Nanobody design against alkylmercury lyase

A loop glutamate, flanked by an isoleucine and a leucine, stands out at this largely hydrophobic site on alkylmercury lyase from Actinomycetes. The binder is a nanobody (VHH), and numbering runs sequentially along each chain rather than following an antibody scheme. All structures and binding outcomes here are computational estimates, and none has been measured.

Target sequence: MEIELAVVPDCPNAEAARQVLRQALAEIELDGAALVTRVVSSEAEAREIGFVGSPSIRFNGQDPFVEPGQQVGLSCRMYRTPAGLRGVPGVQAVRQALLDALTAESP

Starting binder: QVQLQESGGGLVQPGGSLRLSCAASGFTSRIYLMRWYRQAPGEEREFVAFIAKGGLLINYADSVKGRFTISRDNGKNTLYLQMNSLKPEDTAVYFCVARDTDLNDSWGQGTQVTVSS

The two are predicted to dock like this:
């Protein structure tokens, strides 16, 4: 599984998203796993990869938090969390998405 | 229940190599993570390496980086640890550990590795 953090240049939530992703990995004993950061700086690139805003977390090139109707673009993204709307997803949601992606891969 | 059987341990001279195997059996479909731990006499168990399902998420303890390689057999539930450039400090019982999606661990019984002149 490839783990990617996709952000726009100078995204104010990039480090917070990285920390949430690192915490989720640690909670399932995958701490130290490699992360790739991708900077999405054009509308053409956003369309090519299905980027719906910054920050995005992607597993094997797929964003598990995309909802129907979300638009491709270079905008700031909001996530629905138990604490309300936030600029990053919740740790528990990321952890569950990791486990779901890992179990969807063939043995 | 998942059952784990380690093999491949033994006595080797410093600088030598060994390959450990761990065969997983039983209900393995929910296993997302396989790990190696080791324990020397009088010491706590020490993380050695992990490999996640799909084979791309891998990590090593600093003490073994560049010398040990974790891998798995394609299409089989067998975990490997290739140990090269062995040192007396690598002497320990090596354990295979499998973690399922309910975060339950299953442990093997261990295999002894002894590095001595």
């Amino acid at each position: 599984m490839e783990i990617e953090l996709a952000v726009v240049p100078d995204c104010p939530n990039a480090e917070a998203a990285r920390q949430v992703l690192r915490q989720a990995l640690a909670e399932i004993e995958l701490d130290g796993a490699a992360l790739v950061t991708r900077v999405v700086s054009s509308e053409a690139e956003a369309r090519e990869i299905g980027f719906v805003g910054s920050p995005s977390i992607r597993f094997n090139g797929q964003d598990p938090f995309v909802e129907p109707g979300q638009q491709v673009g270079l905008s700031c993204r909001m996530y629905r969390t138990p604490a309300g709307l936030r600029g990053v997803p919740g740790v528990q949601a990321v952890r569950q998405a990791l486990l779901d992606a890992l179990t969807a891969e063939s043995p | 229940q998942v059952q784990l059987q380690e093999s491949g341990g033994g006595l080797v001279q410093p600088g030598g190599s060994l390959r450990l195997s761990c065969a997983a059996s039983g209900f393995t479909s929910r296993i997302y993570l396989m790990r190696w731990y080791r324990q020397a006499p009088g010491e706590e168990r020490e993380f050695v390496a992990f490999i996640a399902k799909g084979g791309l998420l891998i990590n090593y303890a600093d003490s073994v980086k560049g010398r040990f390689t974790i891998s798995r057999d394609n299409g089989k539930n067998t975990l490997y640890l290739q140990m090269n450039s062995l040192k007396p400090e690598d002497t320990a019982v090596y354990f295979c550990v499998a973690r399922d999606t309910d975060l339950n661990d299953s442990w093997g019984q261990g295999t002894q590795v002894t590095v001595s002149s």

Step 1. Y32→E replaces a CDR1 tyrosine that hydrogen-bonds to the backbone of target I28 and rests against target I28, L99 and L102. At first pass, the prediction is a large loss of binding. The binder can no longer be placed reliably, probably because a charged carboxylate suits this hydrophobic patch poorly and cannot donate the hydrogen bond.

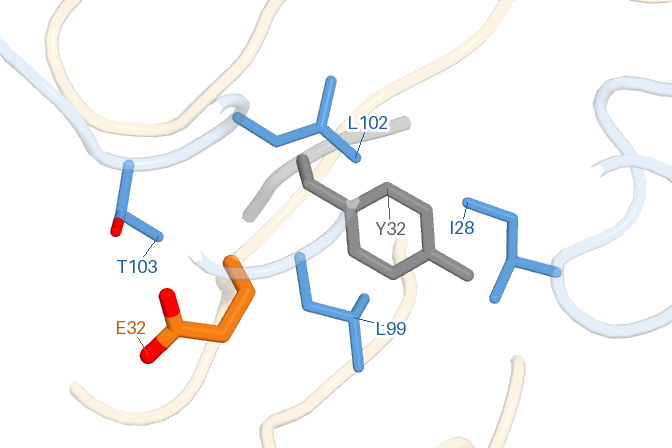
Y32→E beside target I28, L99, L102 and T103, with the old side chain gray, the new one orange and target residues blue. The close-ups each come from a single predicted structure, whose polar contacts are dashed; the text counts only contacts that most of the models share.

Step 2. L33→Q/R99→Y changes a CDR1 leucine touching target E29 and L30, and a CDR3 arginine salt-bridged to that E29. The computed read is a probable steep drop in affinity. No dependable pose emerges. Losing either the charge pair or the nonpolar contact could be responsible.

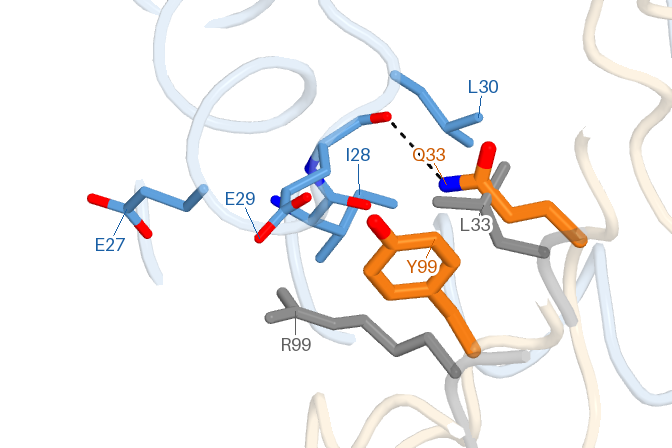
L33→Q/R99→Y with target E27, I28, E29 and L30.

Step 3. L56→I/L103→S alters a CDR2 leucine lying against target M1 and a CDR3 leucine that only grazes target E27 and I28. With both made, the binder is predicted to bind better, and this becomes the best design so far. I56 keeps the M1 contact, while S103 has no lasting partner. The contacts do not explain the gain or show which substitution supplies it.

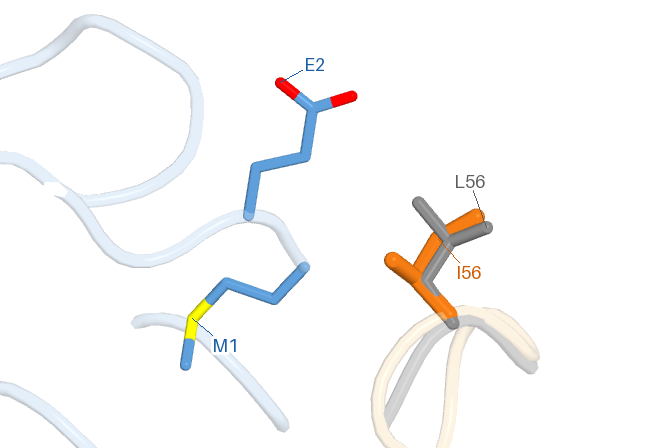
L56→I with target M1 and E2.

Step 4. G54→R adds a side chain in CDR2, where glycine only brushes target E105 and S106. The variant is expected to bind more strongly than the best design so far and is carried forward. R54 touches target M1 and L102, forms a backbone-to-backbone hydrogen bond with M1, and hydrogen-bonds to target S106 and the A104 backbone. The pose shifts: binder Y32 and A52 pick up target L30 and binder K53 reaches target L102, while binder L33 and F50 leave L30, and L33 also leaves target E29. Arginine plausibly helps by pairing a long nonpolar stem with a hydrogen-bonding tip.

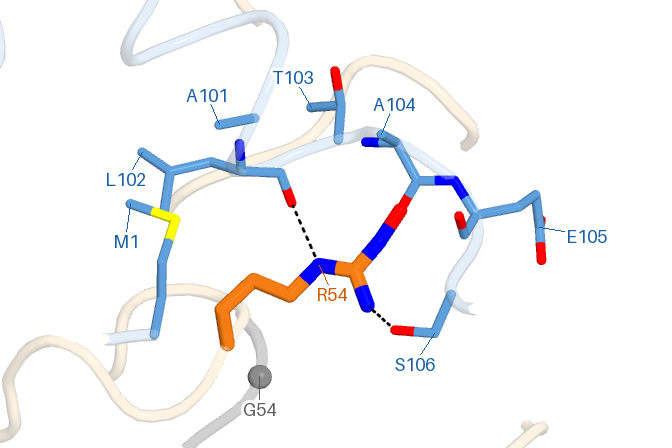
G54→R with target M1 and the stretch from A101 to S106.

Step 5. K53→F replaces the CDR2 lysine now resting on target L102. The prediction suggests that binding suffers badly. The complex has no trustworthy arrangement. Although leucine is a natural partner for phenylalanine, a rigid ring may not fit where a flexible chain does.

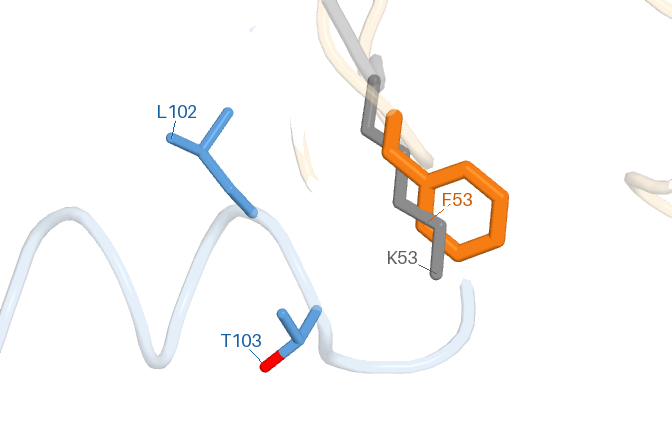
K53→F with target L102 and T103.

Step 6. T101→V swaps a hydroxyl for a methyl on a CDR3 residue touching target L99. The modelled verdict is probably much lower affinity. V101 still touches L99, but binder R54 loses target M1, hydrogen bond included, and binder Y32 loses target L30. Binder L33 and F50 return to L30, and binder I56 meets M1. The hydroxyl may help hold the pose, though the local contacts do not show how.

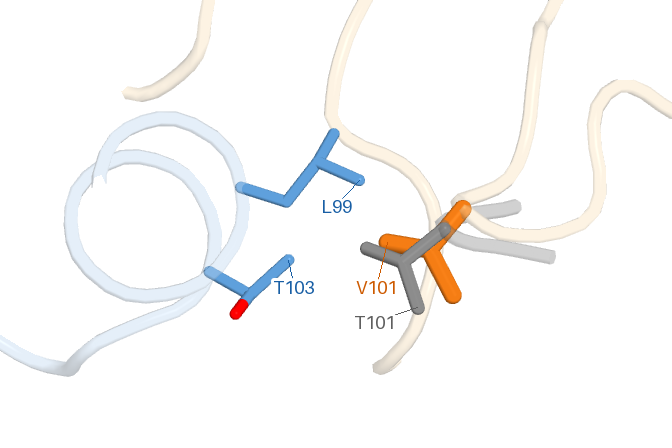
T101→V with target L99 and T103.

Step 7. R30→N shortens a CDR1 arginine that has only a glancing contact with target T103. If it is made, the binder is predicted to bind far worse. No convincing pose is found, a result that so light a contact does not explain.

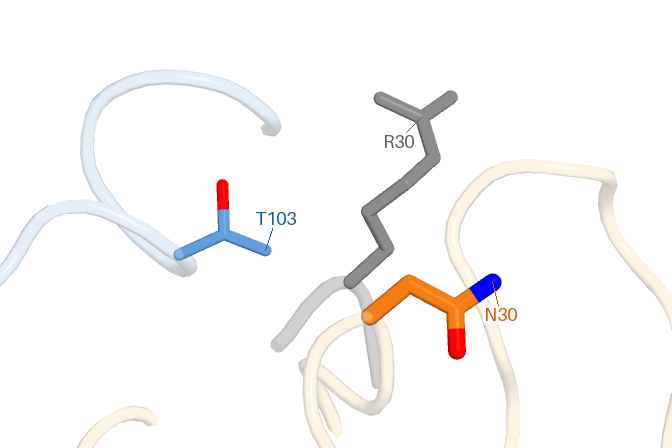
R30→N with target T103.

Step 8. R30→T puts a small, branched residue in place of the same arginine at the edge of target T103. The variant is expected to bind much more weakly than the best design so far. Its placement is again uncertain. Both replacements remove length and positive charge, so either property might matter.

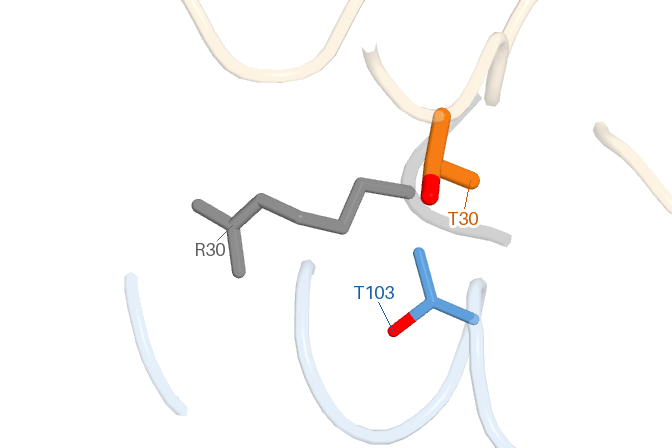
R30→T with target T103.

Step 9. R54→L/L57→G changes the CDR2 arginine spanning target M1, L102, A104 and S106, and a CDR2 leucine lying against target L30 and G32. On the computed evidence, this seems very harmful to binding. L54 keeps the M1 and L102 contacts and the backbone bond, but not the bonds to A104 and S106. G57 has no stable contact, and binder I56 trades target I3 and A33 for M1 and L30, which binder F50 also touches. Both lost side chains could contribute.

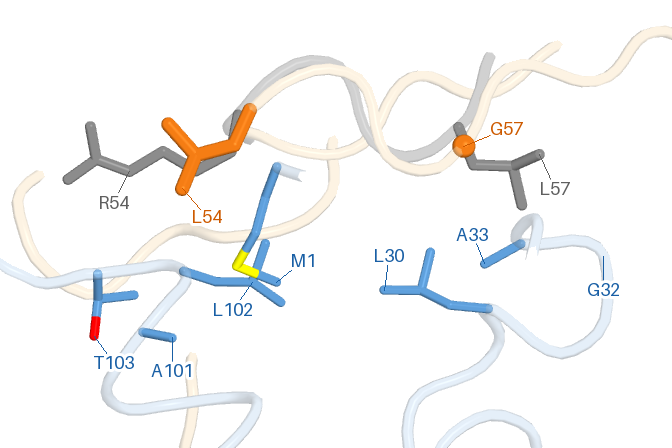
R54→L/L57→G with target M1, L30, G32, A33 and A101 to T103.

Step 10. I56→M replaces the CDR2 isoleucine that now sits among target I3, A33 and L102. The predicted effect is a probable large loss of affinity. The binder finds no reliable position. Methionine is also hydrophobic, so the site may prefer a compact, branched shape like that of isoleucine or the original leucine.

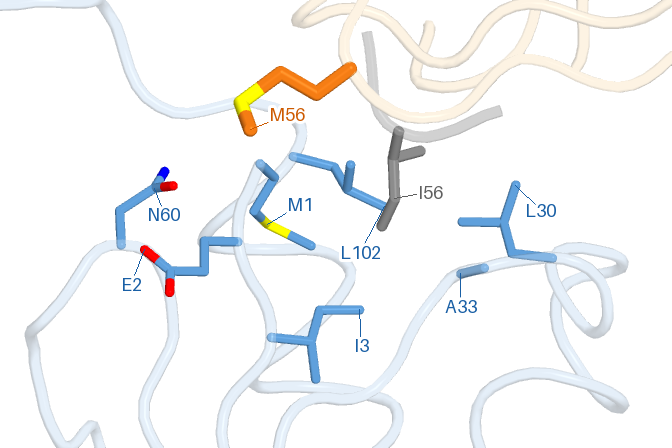
I56→M with target M1, I3, L30, A33, L102 and nearby residues.

Step 11. R30→Q/L33→W changes two CDR1 residues with marginal contacts, the arginine near target T103 and the leucine near target I28, E29 and L30. With both in place, binding is modelled as far worse. No pose is well supported. Tryptophan could crowd the target loop, but other replacements of binder R30 are damaging alone, so it cannot be singled out.

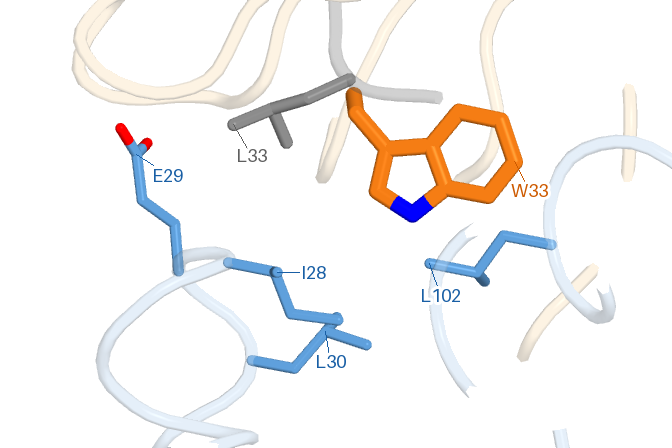
L33→W with target I28, E29, L30 and L102.

Step 12. R54→S trims the binder arginine that contacts target M1 and L102 and bonds to target A104 and S106. The variant is predicted to bind far more weakly than the best design so far. S54 makes only a hydrogen bond to the M1 backbone. Binder K53 and I56 lose L102, I56 gains M1, and binder Y32 loses target L30. Like glycine, serine is probably too short to support this contact network.

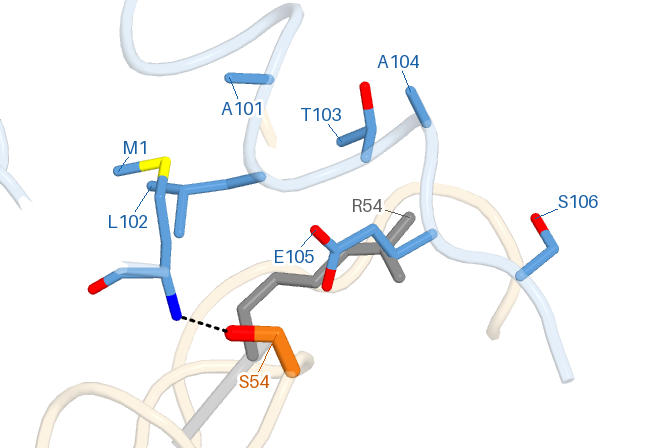
R54→S with target M1 and A101 to S106.

Step 13. Y32→W/R54→Q replaces the binder tyrosine bonded to target I28 and nestled among I28, L30, L99 and L102, along with the arginine reaching from target M1 to S106. The prediction points to a heavy cost in binding. The pose is left unresolved. A larger ring, a shorter uncharged chain, or both may be to blame.

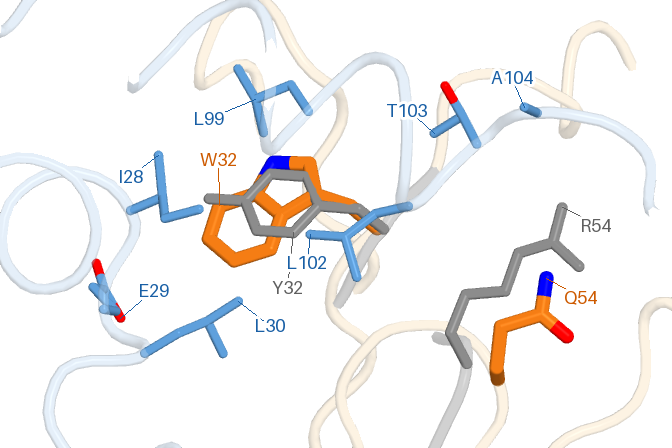
Y32→W/R54→Q laid onto the earlier design's pose, with target I28 to L30, L99 and L102 to A104.

Step 14. R35→K changes the CDR1 arginine salt-bridged to target E29. The computed read is a probable gain in affinity, and this becomes the best design so far. K35 keeps the salt bridge and binder L33 regains contact with E29, although binder R54 loses its bond to target S106. The smaller charged group may let the target loop settle closer.

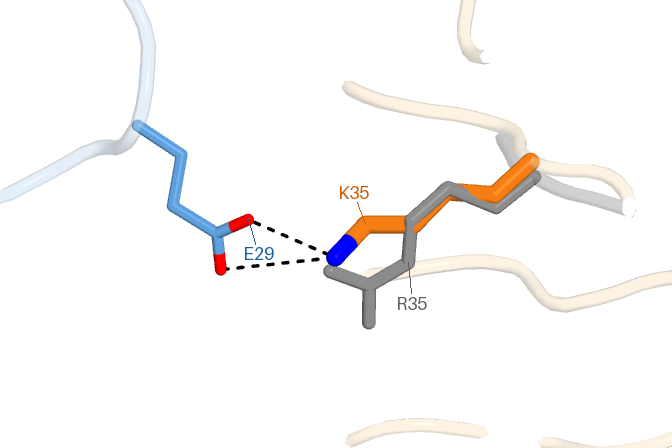
R35→K with target E29.

Step 15. Y32→F removes only the hydroxyl from the binder tyrosine, which bonds to the target I28 backbone and touches target I28, L30, L99 and L102. If it is made, the binder is expected to bind far worse. F32 keeps I28, L99 and L102 but loses the hydrogen bond and L30. Binder F50 picks up L30, and binder I56 leaves target I3 and A33. This suggests that the hydroxyl fixes the ring's position and helps align the wider interface.

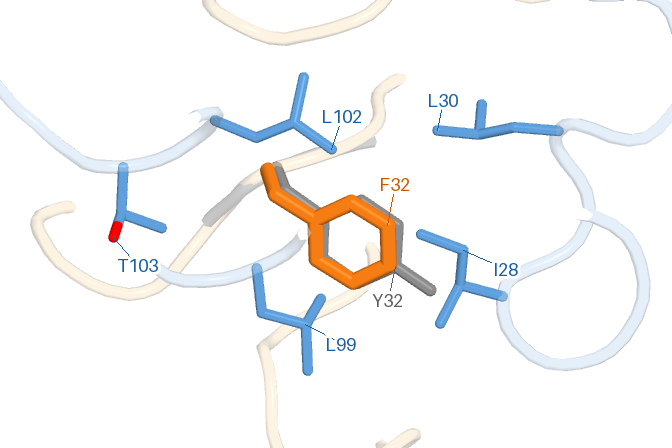
Y32→F with target I28, L30, L99, L102 and T103.

Step 16. Y32→M puts a flexible chain in place of that tyrosine, with its bond to target I28 and its hydrophobic neighbours. The variant is predicted to be much weaker than the best design so far. It cannot be positioned with confidence, presumably because methionine offers neither the ring nor the hydroxyl.

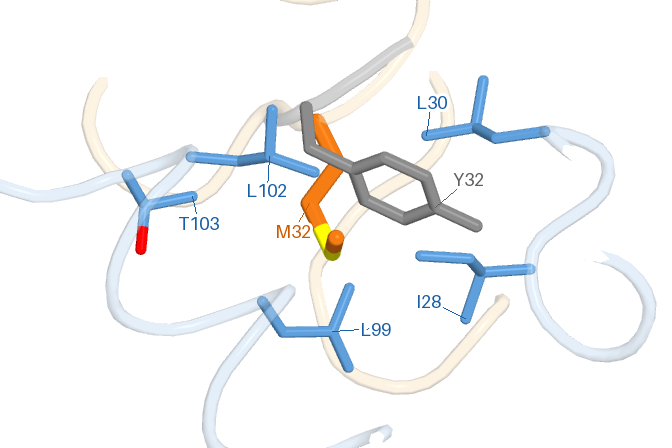
Y32→M laid onto the earlier design's pose, with target I28, L30, L99, L102 and T103.

Step 17. Y32→L substitutes a branched aliphatic residue for the same tyrosine among target I28, L30, L99 and L102. In the model, binding appears to fall sharply. The binder adopts a different pose, with L32 against target L30, G32 and A33. Hydrophobicity alone seems insufficient to hold the earlier arrangement.

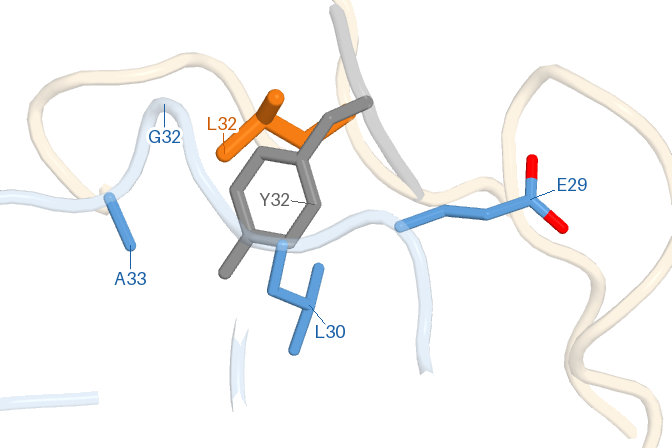
Y32→L with target E29, L30, G32 and A33, the old binder laid onto the new pose.

The best design overall comes from step 14 and carries R35→K/G54→R/L56→I/L103→S. It is predicted to bind far better than the starting design, with a confidently modelled interface.

Final binder: QVQLQESGGGLVQPGGSLRLSCAASGFTSRIYLMKWYRQAPGEEREFVAFIAKRGILINYADSVKGRFTISRDNGKNTLYLQMNSLKPEDTAVYFCVARDTDSNDSWGQGTQVTVSS

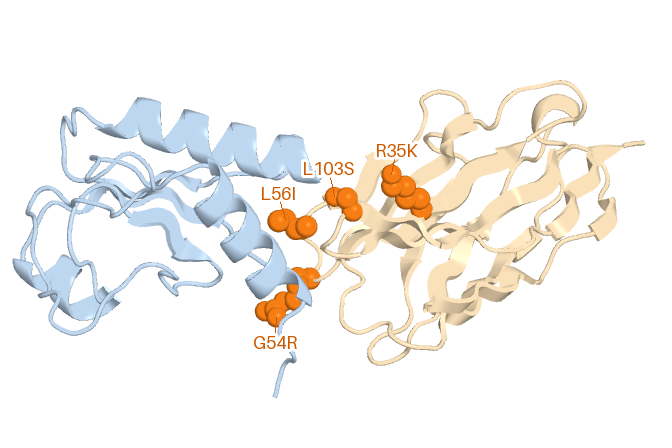
The whole final complex, with the target pale blue, the binder pale orange and side chains that differ from the start as orange spheres.

For this target, the predictions favor tyrosine at binder position 32, with its ring among target I28, L30, L99 and L102 and its hydroxyl bonded to the I28 backbone. They favor positive charge beside target E29, supplied by binder R99 and by lysine in preference to arginine at 35. In CDR2 they favor a long arginine at 54 across target M1 and L102, a flexible lysine at 53 beside L102, and a branched hydrophobic residue at 56 against target I3, A33 and L102. Binder L33 and L57 add contacts with the target's E29 to G32 loop, though neither is tested alone.

The predictions argue against replacing binder Y32, even with phenylalanine, and against a small residue at 54, phenylalanine at 53 or methionine at 56. They also favor keeping binder R30 and T101, whose modest contacts understate the predicted cost of changing them.